Side-chain requirements for a nanobody against a Mucilaginibacter DUF1801 protein

A surface that mixes hydrophobic side chains with charges of both signs poses a chemical problem: a binder must cover the nonpolar parts while compensating any charged group that it shields from water. The site examined here, on a DUF1801 domain-containing protein from Mucilaginibacter, is such a surface. The binder is a 121-residue nanobody, numbered sequentially instead of by an antibody convention.

Target sequence, possibly one domain of the protein: MQELDLFYLQLEEPNKSSLSTLRQHILAFDSHVTEAWKFNMPFFFYKGNRFCYFKVGRKLGTPYLGFNDGKWIDHPELVFEERSRIKIFMVDPNRELPVETINSILKAAIAIYD

Starting nanobody: EVQLVESGGGLVQAGGFLRLSCELRGSTSGLKIQAWFRQAPGKEREFVAGMHTVTYYAEFVKGRFTISRDNAKSTVYLQMSSLKPEDTAIYFCARASRLGDVDLPEEYEYWGRGTQVTVSS

Co-folded model of the target and the binder:
């Protein structure tokens, strides 16, 4: 079993359901989106550009979606949280995914590669 | 003007030891996060070790490498032991002012030119 799939299978609820759903949503967002295991985390690529990834915070277990080129993405829901380039979107695994917000973030993010 | 200068690379037999050094030159208030990355031919840079208030190591290190610093010399070190042929790469030091995802190269603001480490069988 590939390391990428193991990442999702080894998550505890509610993170497992939340991130597994978000994974499929991101992959379905655009036909040029692909995934790979990089830097010991799941990464997503748009037209071959490494653009976002999942991370689960070690201490609190709070998941977030990181955007590698966030500095160049202008979106009100993306925050630096003391970073200089990467911006993040915190995922609340105890609530339904905010699909409309996530879609607007993804649209803004992939646009910088067009 | 900030410059990071790596040294200490070279050719070593498997099982051997090397100590890499990275000297920070220039005015640098606030560049407190220090890291080593490596890049083998045809691969992306990968995190090796990092340091802020605590140390961080990539899983493949498995206790073989130790990151340390000498603030008086503005220098960070990577002590490498039990070297394997798969450790062959160019090793880069990097610095950042803010702690984020320590293992992602996008978090780092300044980079050295790199020093070659070659481990022969």
């Amino acid at each position: 079993m590939q390391e990428l799939d193991l990442f999702y299978l080894q998550l505890e609820e509610p993170n497992k359901s939340s991130l597994s759903t978000l994974r499929q949503h991101i992959l379905a967002f655009d036909s040029h989106v692909t995934e790979a295991w990089k830097f010991n985390m799941p990464f997503f690529f748009y037209k071959g550009n490494r653009f976002c990834y999942f991370k689960v915070g070690r201490k609190l277990g709070t998941p977030y979606l990181g955007f590698n080129d966030g500095k160049w993405i202008d979106h009100p829901e993306l925050v630096f949280e003391e970073r200089s380039r990467i911006k993040i979107f915190m995922v609340d695994p105890n609530r339904e995914l905010p699909v409309e917000t996530i879609n607007s973030i993804l649209k803004a993010a992939i646009a910088i590669y067009d | 003007e900030v410059q990071l200068v790596e040294s200490g690379g070279g050719l070593v037999q498997a099982g051997g030891f090397l100590r890499l050094s990275c000297e920070l030159r220039g005015s640098t208030s606030g560049l407190k996060i220090q890291a080593w990355f490596r890049q083998a031919p045809g691969k992306e840079r990968e995190f090796v070790a990092g340091m802020h208030t605590v140390t961080y190591y990539a899983e493949f290190v498995k206790g073989r490498f130790t990151i340390s610093r000498d603030n008086a010399k503005s220098t960070v070190y990577l002590q490498m032991s039990s070297l394997k042929p798969e450790d062959t790469a160019i090793y880069f030091c990097a610095r950042a002012s803010r702690l984020g995802d320590v293992d992602l190269p996008e978090e780092y603001e300044y980079w050295g030119r790199g020093t070659q480490v070659t481990v022969s069988s």

All structures and binding changes described here are computational predictions, not observations. Each variant is made from the running best and compared with it. The first running best is the starting design, which the model cannot place on the target with confidence.

(1) By the model's reckoning, the L104E variant is a weaker binder than the running best. The substitution puts a carboxylate in place of a hydrophobic side chain in the binder's CDR3. Neither design docks reliably, so contacts cannot explain the difference, and Leu104 stays.

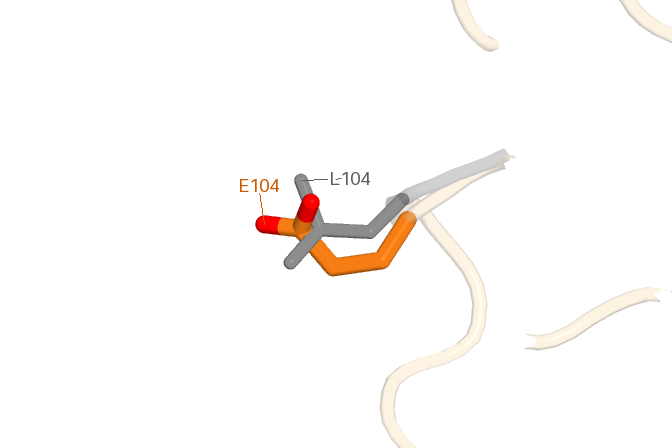
L104E, with the old binder laid onto the new pose and no target residue near enough to draw; close-ups show old side chains in gray, new ones in orange and target residues in blue. Only one of the repeated predictions is pictured each time, with dashes for its possible hydrogen bonds; the discussion ignores those that don't recur across predictions.

(2) In a word, the prediction for G100S with P105L is worse. CDR3 loses both a flexible glycine and a rigid proline, which could alter its shape. The binding mode remains uncertain and the two effects cannot be separated. Neither substitution is kept.

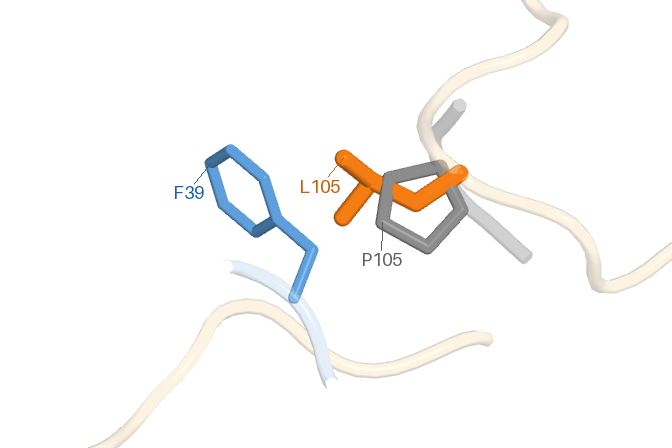
P105L beside target Phe39, with the old binder laid onto the new pose.

(3) With E106R in place, predicted binding falls. This reverses a charge in CDR3, but with no dependable complex before or after, the loss cannot be traced to a contact. The starting design remains the running best.

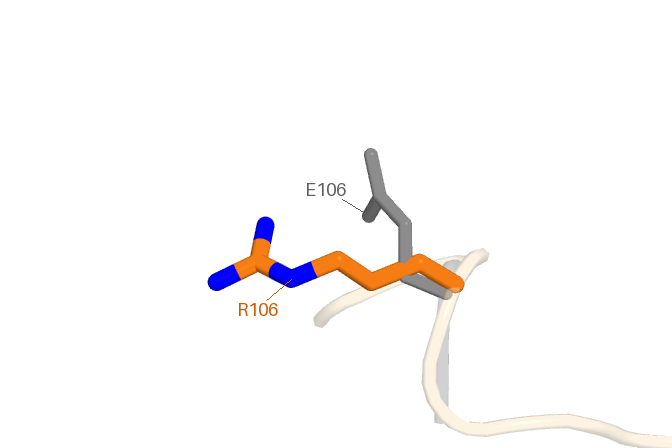
E106R, with the old binder laid onto the new pose and no target residue in range.

(4) If G100K and L104F are engineered into this binder, the target is expected to find it a far tighter partner. A defined pose now emerges. Binder Lys100 forms a salt bridge with target Glu81 and lies against Arg83. Binder Phe104 nestles among target Met41, Phe43 and Tyr53, on strands, and Phe39 and Ile86, on loops. An aromatic ring suits this hydrophobic cluster, as a positive charge suits the glutamate, but the gain belongs to the pair. Both are carried forward.

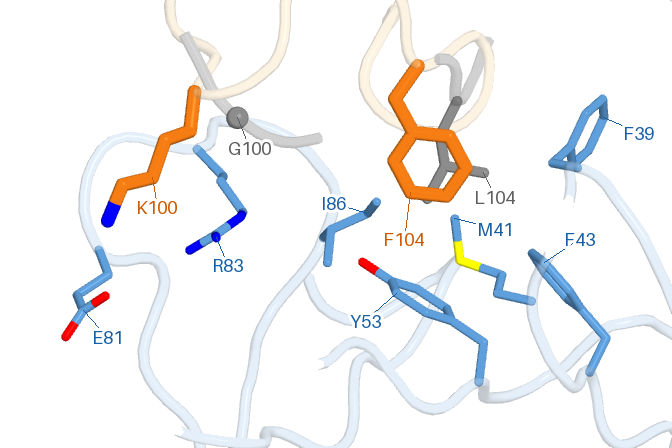
L104F and G100K with target Phe39, Met41, Phe43, Tyr53, Glu81, Arg83 and Ile86.

(5) Computationally, the binder carrying D101E and Y108S compares very unfavorably with the running best. In CDR3, Asp101 forms a salt bridge with target Lys55, while Tyr108 only grazes target Arg85. The variant keeps the acid on a longer side chain, removes the ring and no longer docks reliably. Either change could be responsible, and both are dropped.

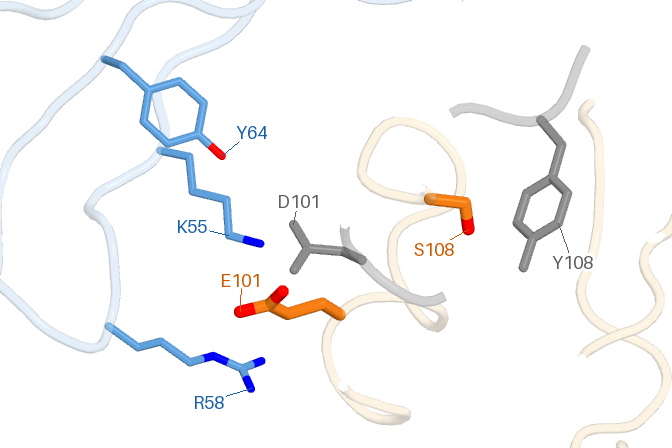
D101E and Y108S with target Lys55, Arg58 and Tyr64.

(6) L99V with Y108V is likely a major setback. Leu99 in CDR3 makes a main-chain hydrogen bond with target Glu82, and Tyr108 again gives up its ring. The variant has no well-defined pose. Valine branches close to the backbone and might disturb the loop at either position, so the cause is unresolved. Neither substitution is retained.

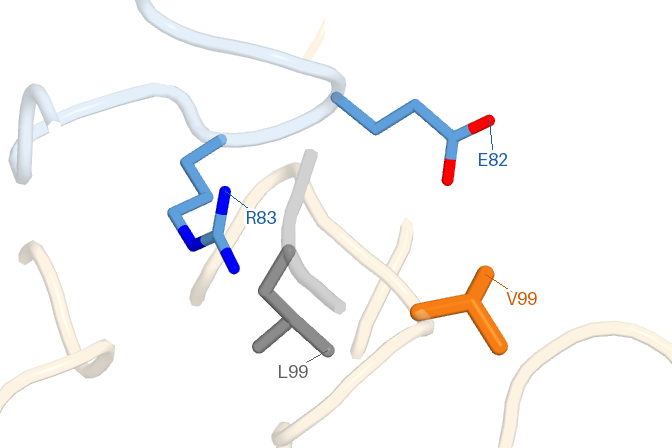
L99V near target Glu82 and Arg83, with the variant laid onto the earlier pose.

(7) By the model's reckoning, the variant with F104P and E106D is a much weaker binder than the running best. Phe104 occupies the hydrophobic cluster. Binder Glu106 forms salt bridges with target Arg50 and Arg85, hydrogen-bonds to Asn68 and, through its backbone, to Arg85, and rests against Phe39 and Phe43. Proline offers less packing surface and aspartate less reach, and either could explain why the pose dissolves. The pair is rejected.

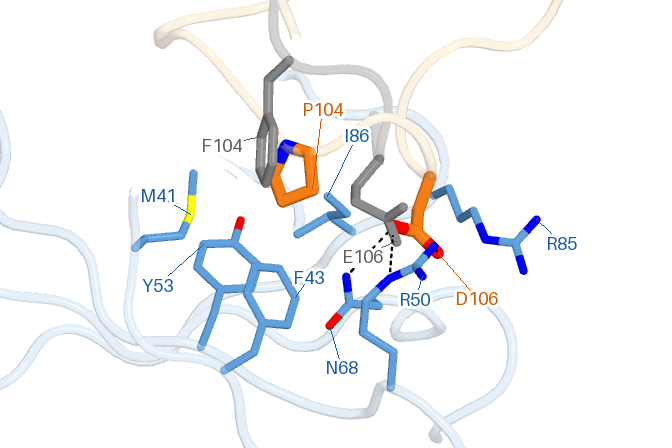
F104P and E106D with target Met41, Phe43, Arg50, Tyr53, Asn68, Arg85 and Ile86.

(8) The one-word prediction for R98Y is neutral. Arg98 in CDR3 lies against target Arg83, hydrogen-bonds to that residue's backbone and uses its own backbone to bond with Ser84. Tyrosine preserves the packing and the Ser84 bonds but loses the bond to Arg83, while binder Lys100 switches from target Glu81 to Glu82. The arginine side chain thus appears dispensable, although with no gain the running best is unchanged.

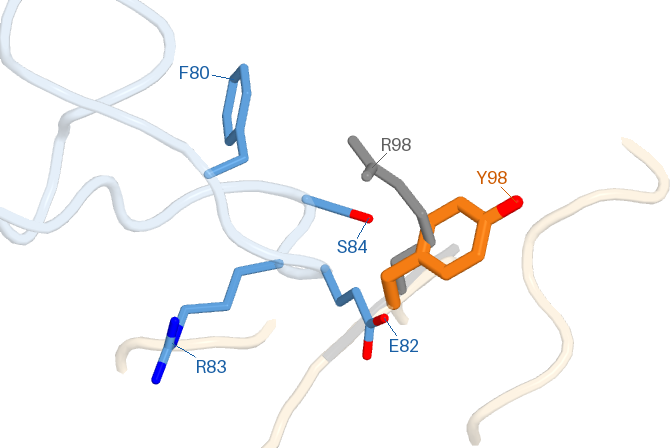
R98Y with target Phe80, Glu82, Arg83 and Ser84.

(9) With P105W in place, modelled binding falls. Binder Pro105 sits against target Phe39. Tryptophan touches both Phe39 and Arg50, but the neighboring binder Glu106 loses its own contact with Phe39. The extra bulk, or the loss of proline's backbone constraint, may unsettle this part of CDR3. Pro105 stays.

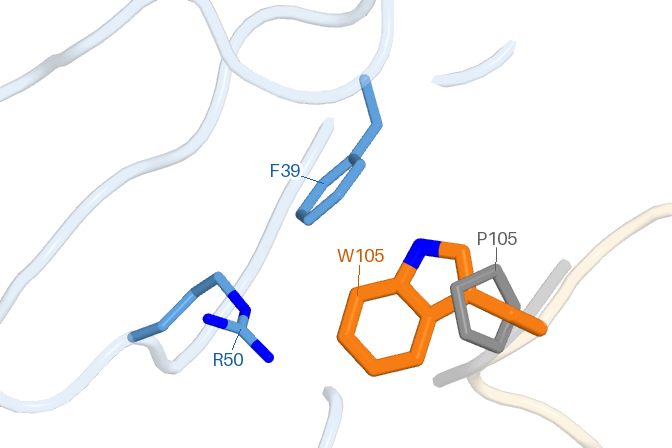
P105W with target Phe39 and Arg50.

(10) If Q34M is introduced, the target is predicted to find the binder a tighter partner. Neither glutamine nor methionine at this CDR1 position makes a persistent contact with the target, so the interface does not explain the gain. The less polar side chain may pack better within the nanobody. Q34M joins the running best.

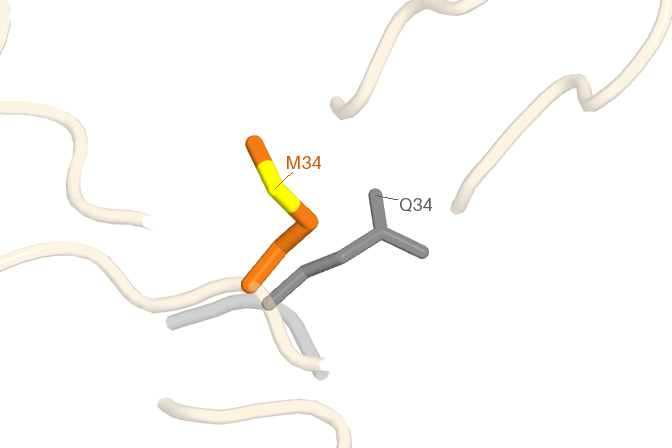
Q34M, with no target residue close enough to draw.

(11) Computationally, the binder carrying Y56F compares unfavorably with the running best. The substitution removes a hydroxyl group in CDR2, where neither residue engages the target consistently. Contacts offer no explanation, and Tyr56 is retained.

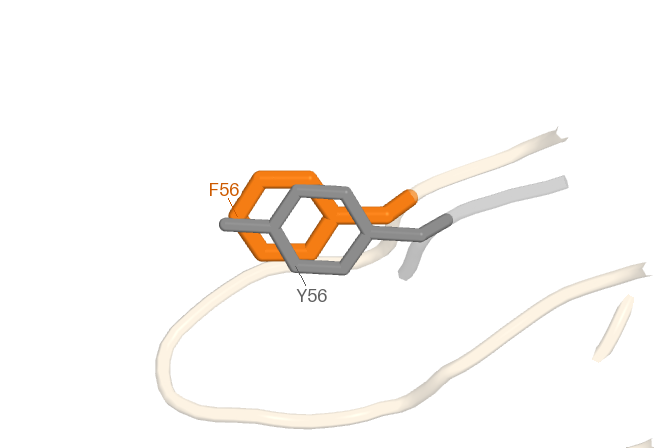
Y56F, with no target residue in range.

(12) F104R is likely a severe setback. On its own, it replaces the ring held by target Phe39, Met41, Phe43, Tyr53 and Ile86 with a charged side chain, and the model can no longer settle on a pose. Burying a charge in this cluster is presumably costly, consistent with the earlier result for glutamate. Phe104 stays.

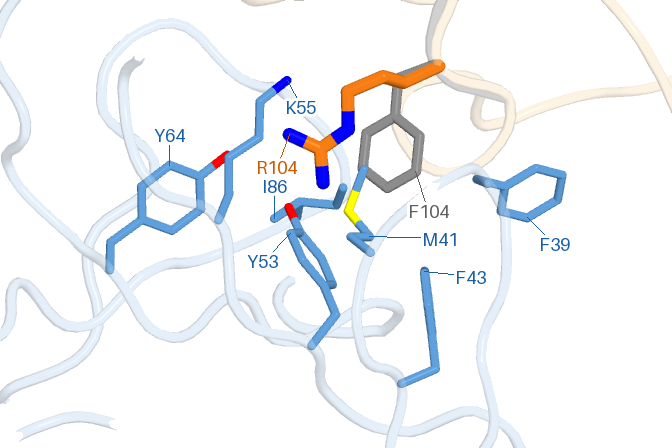
F104R on the earlier pose, with target Phe39, Met41, Phe43, Tyr53, Lys55, Tyr64 and Ile86.

(13) By the model's reckoning, the E109L variant is a far weaker binder than the running best. Glu109 in CDR3 forms a salt bridge with Lys71, on a target helix, and both touches and hydrogen-bonds to Ser84. Leucine can make neither polar interaction, which probably explains why docking becomes uncertain. The substitution is discarded.

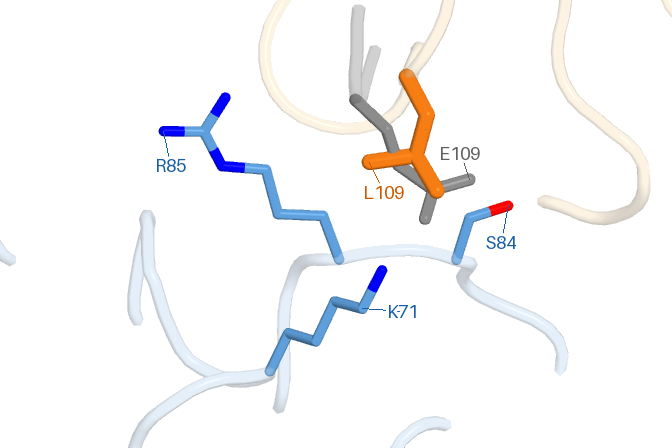
E109L with target Lys71, Ser84 and Arg85.

(14) The prediction for Y108E is, in short, much worse. The binder loses its defined pose, although Tyr108's marginal contact with target Arg85 seems too slight to account for this. Serine and valine here also accompany large losses, suggesting that the ring supports the shape of CDR3. Tyr108 is kept.

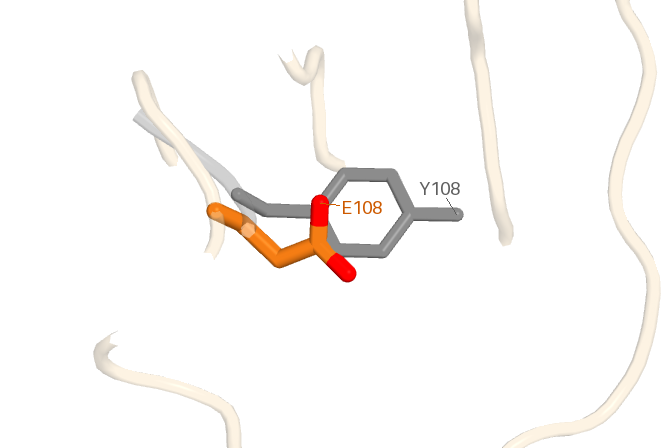
Y108E on the earlier pose, with no target residue near enough to draw.

(15) With R98G in place, predicted binding rises. Glycine gives up the packing and hydrogen bond with target Arg83 but keeps the backbone bonds to Ser84. Since tyrosine also removes the positive charge without benefit, relief of charge repulsion is an insufficient explanation. Less bulk or greater backbone freedom may let CDR3 fit the target loop better. R98G is carried forward.

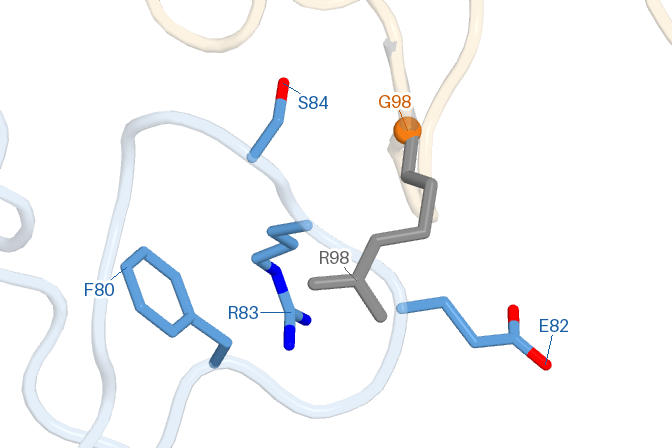
R98G with target Phe80, Glu82, Arg83 and Ser84.

(16) If L99R is introduced, the target is expected to find the binder a far looser partner. Leu99 bonds to target Glu82 through the main chain, which arginine could in principle also do, yet no reliable pose survives. The contacts do not explain this. Together with the valine-containing variant, it suggests that leucine helps organize CDR3, and Leu99 stays.

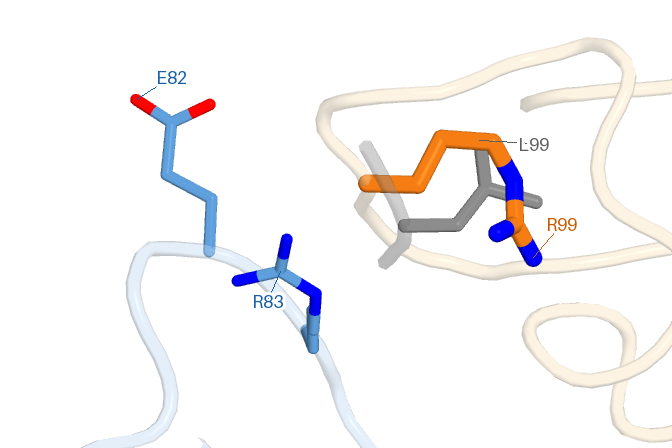
L99R with target Glu82 and Arg83.

(17) Computationally, the binder carrying E107R compares very unfavorably with the running best. Glu107 in CDR3 forms a salt bridge with target Arg83 and lies against both Arg83 and Ile86. Reversing the charge plausibly turns attraction into repulsion, and the model loses confidence in the pose. Glu107 is retained.

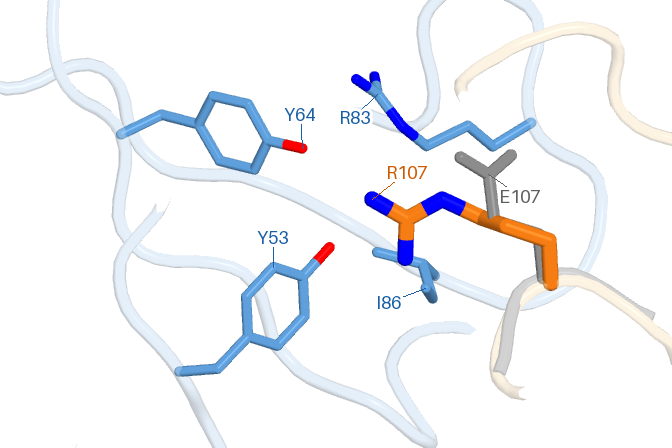
E107R on the earlier pose, with target Tyr53, Tyr64, Arg83 and Ile86.

The best design overall is variant 15, which carries Q34M, R98G, G100K and L104F. It is predicted to bind far better than the starting design, with moderate confidence in the interface.

Final nanobody: EVQLVESGGGLVQAGGFLRLSCELRGSTSGLKIMAWFRQAPGKEREFVAGMHTVTYYAEFVKGRFTISRDNAKSTVYLQMSSLKPEDTAIYFCARASGLKDVDFPEEYEYWGRGTQVTVSS

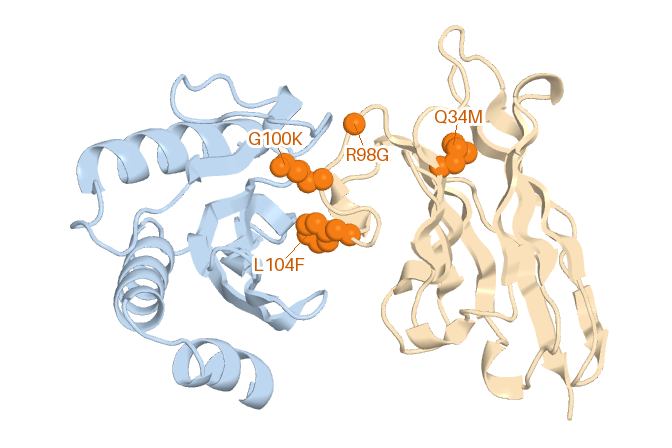
The final complex, with the target in pale blue, the binder in pale orange and side chains that differ from the start as orange spheres.

The predictions favor an interface carried mainly by CDR3, with framework Glu44 also contacting target Lys38 and Phe39. At its center, they favor phenylalanine at binder position 104 for the cluster of target Phe39, Met41, Phe43, Tyr53 and Ile86, with a compact proline at 105. Around it, binder acids meet target bases: Asp101 with Lys55, Glu106 with Arg50 and Arg85, Glu107 with Arg83, and Glu109 with Lys71. Binder Lys100 supplies the opposite charge for target Glu81, although its contribution and that of Asp101 are not tested alone. Binder Gly98 and Leu99 follow the target loop through backbone bonds to Ser84 and Glu82.

The predictions also favor binder Met34, Tyr56 and Tyr108, despite little or no target contact. They disfavor a charge at binder position 104, tryptophan at 105, arginine at 99, loss of the ring at 108, and replacement of the glutamates at 106, 107 and 109 with the basic or hydrophobic residues tried.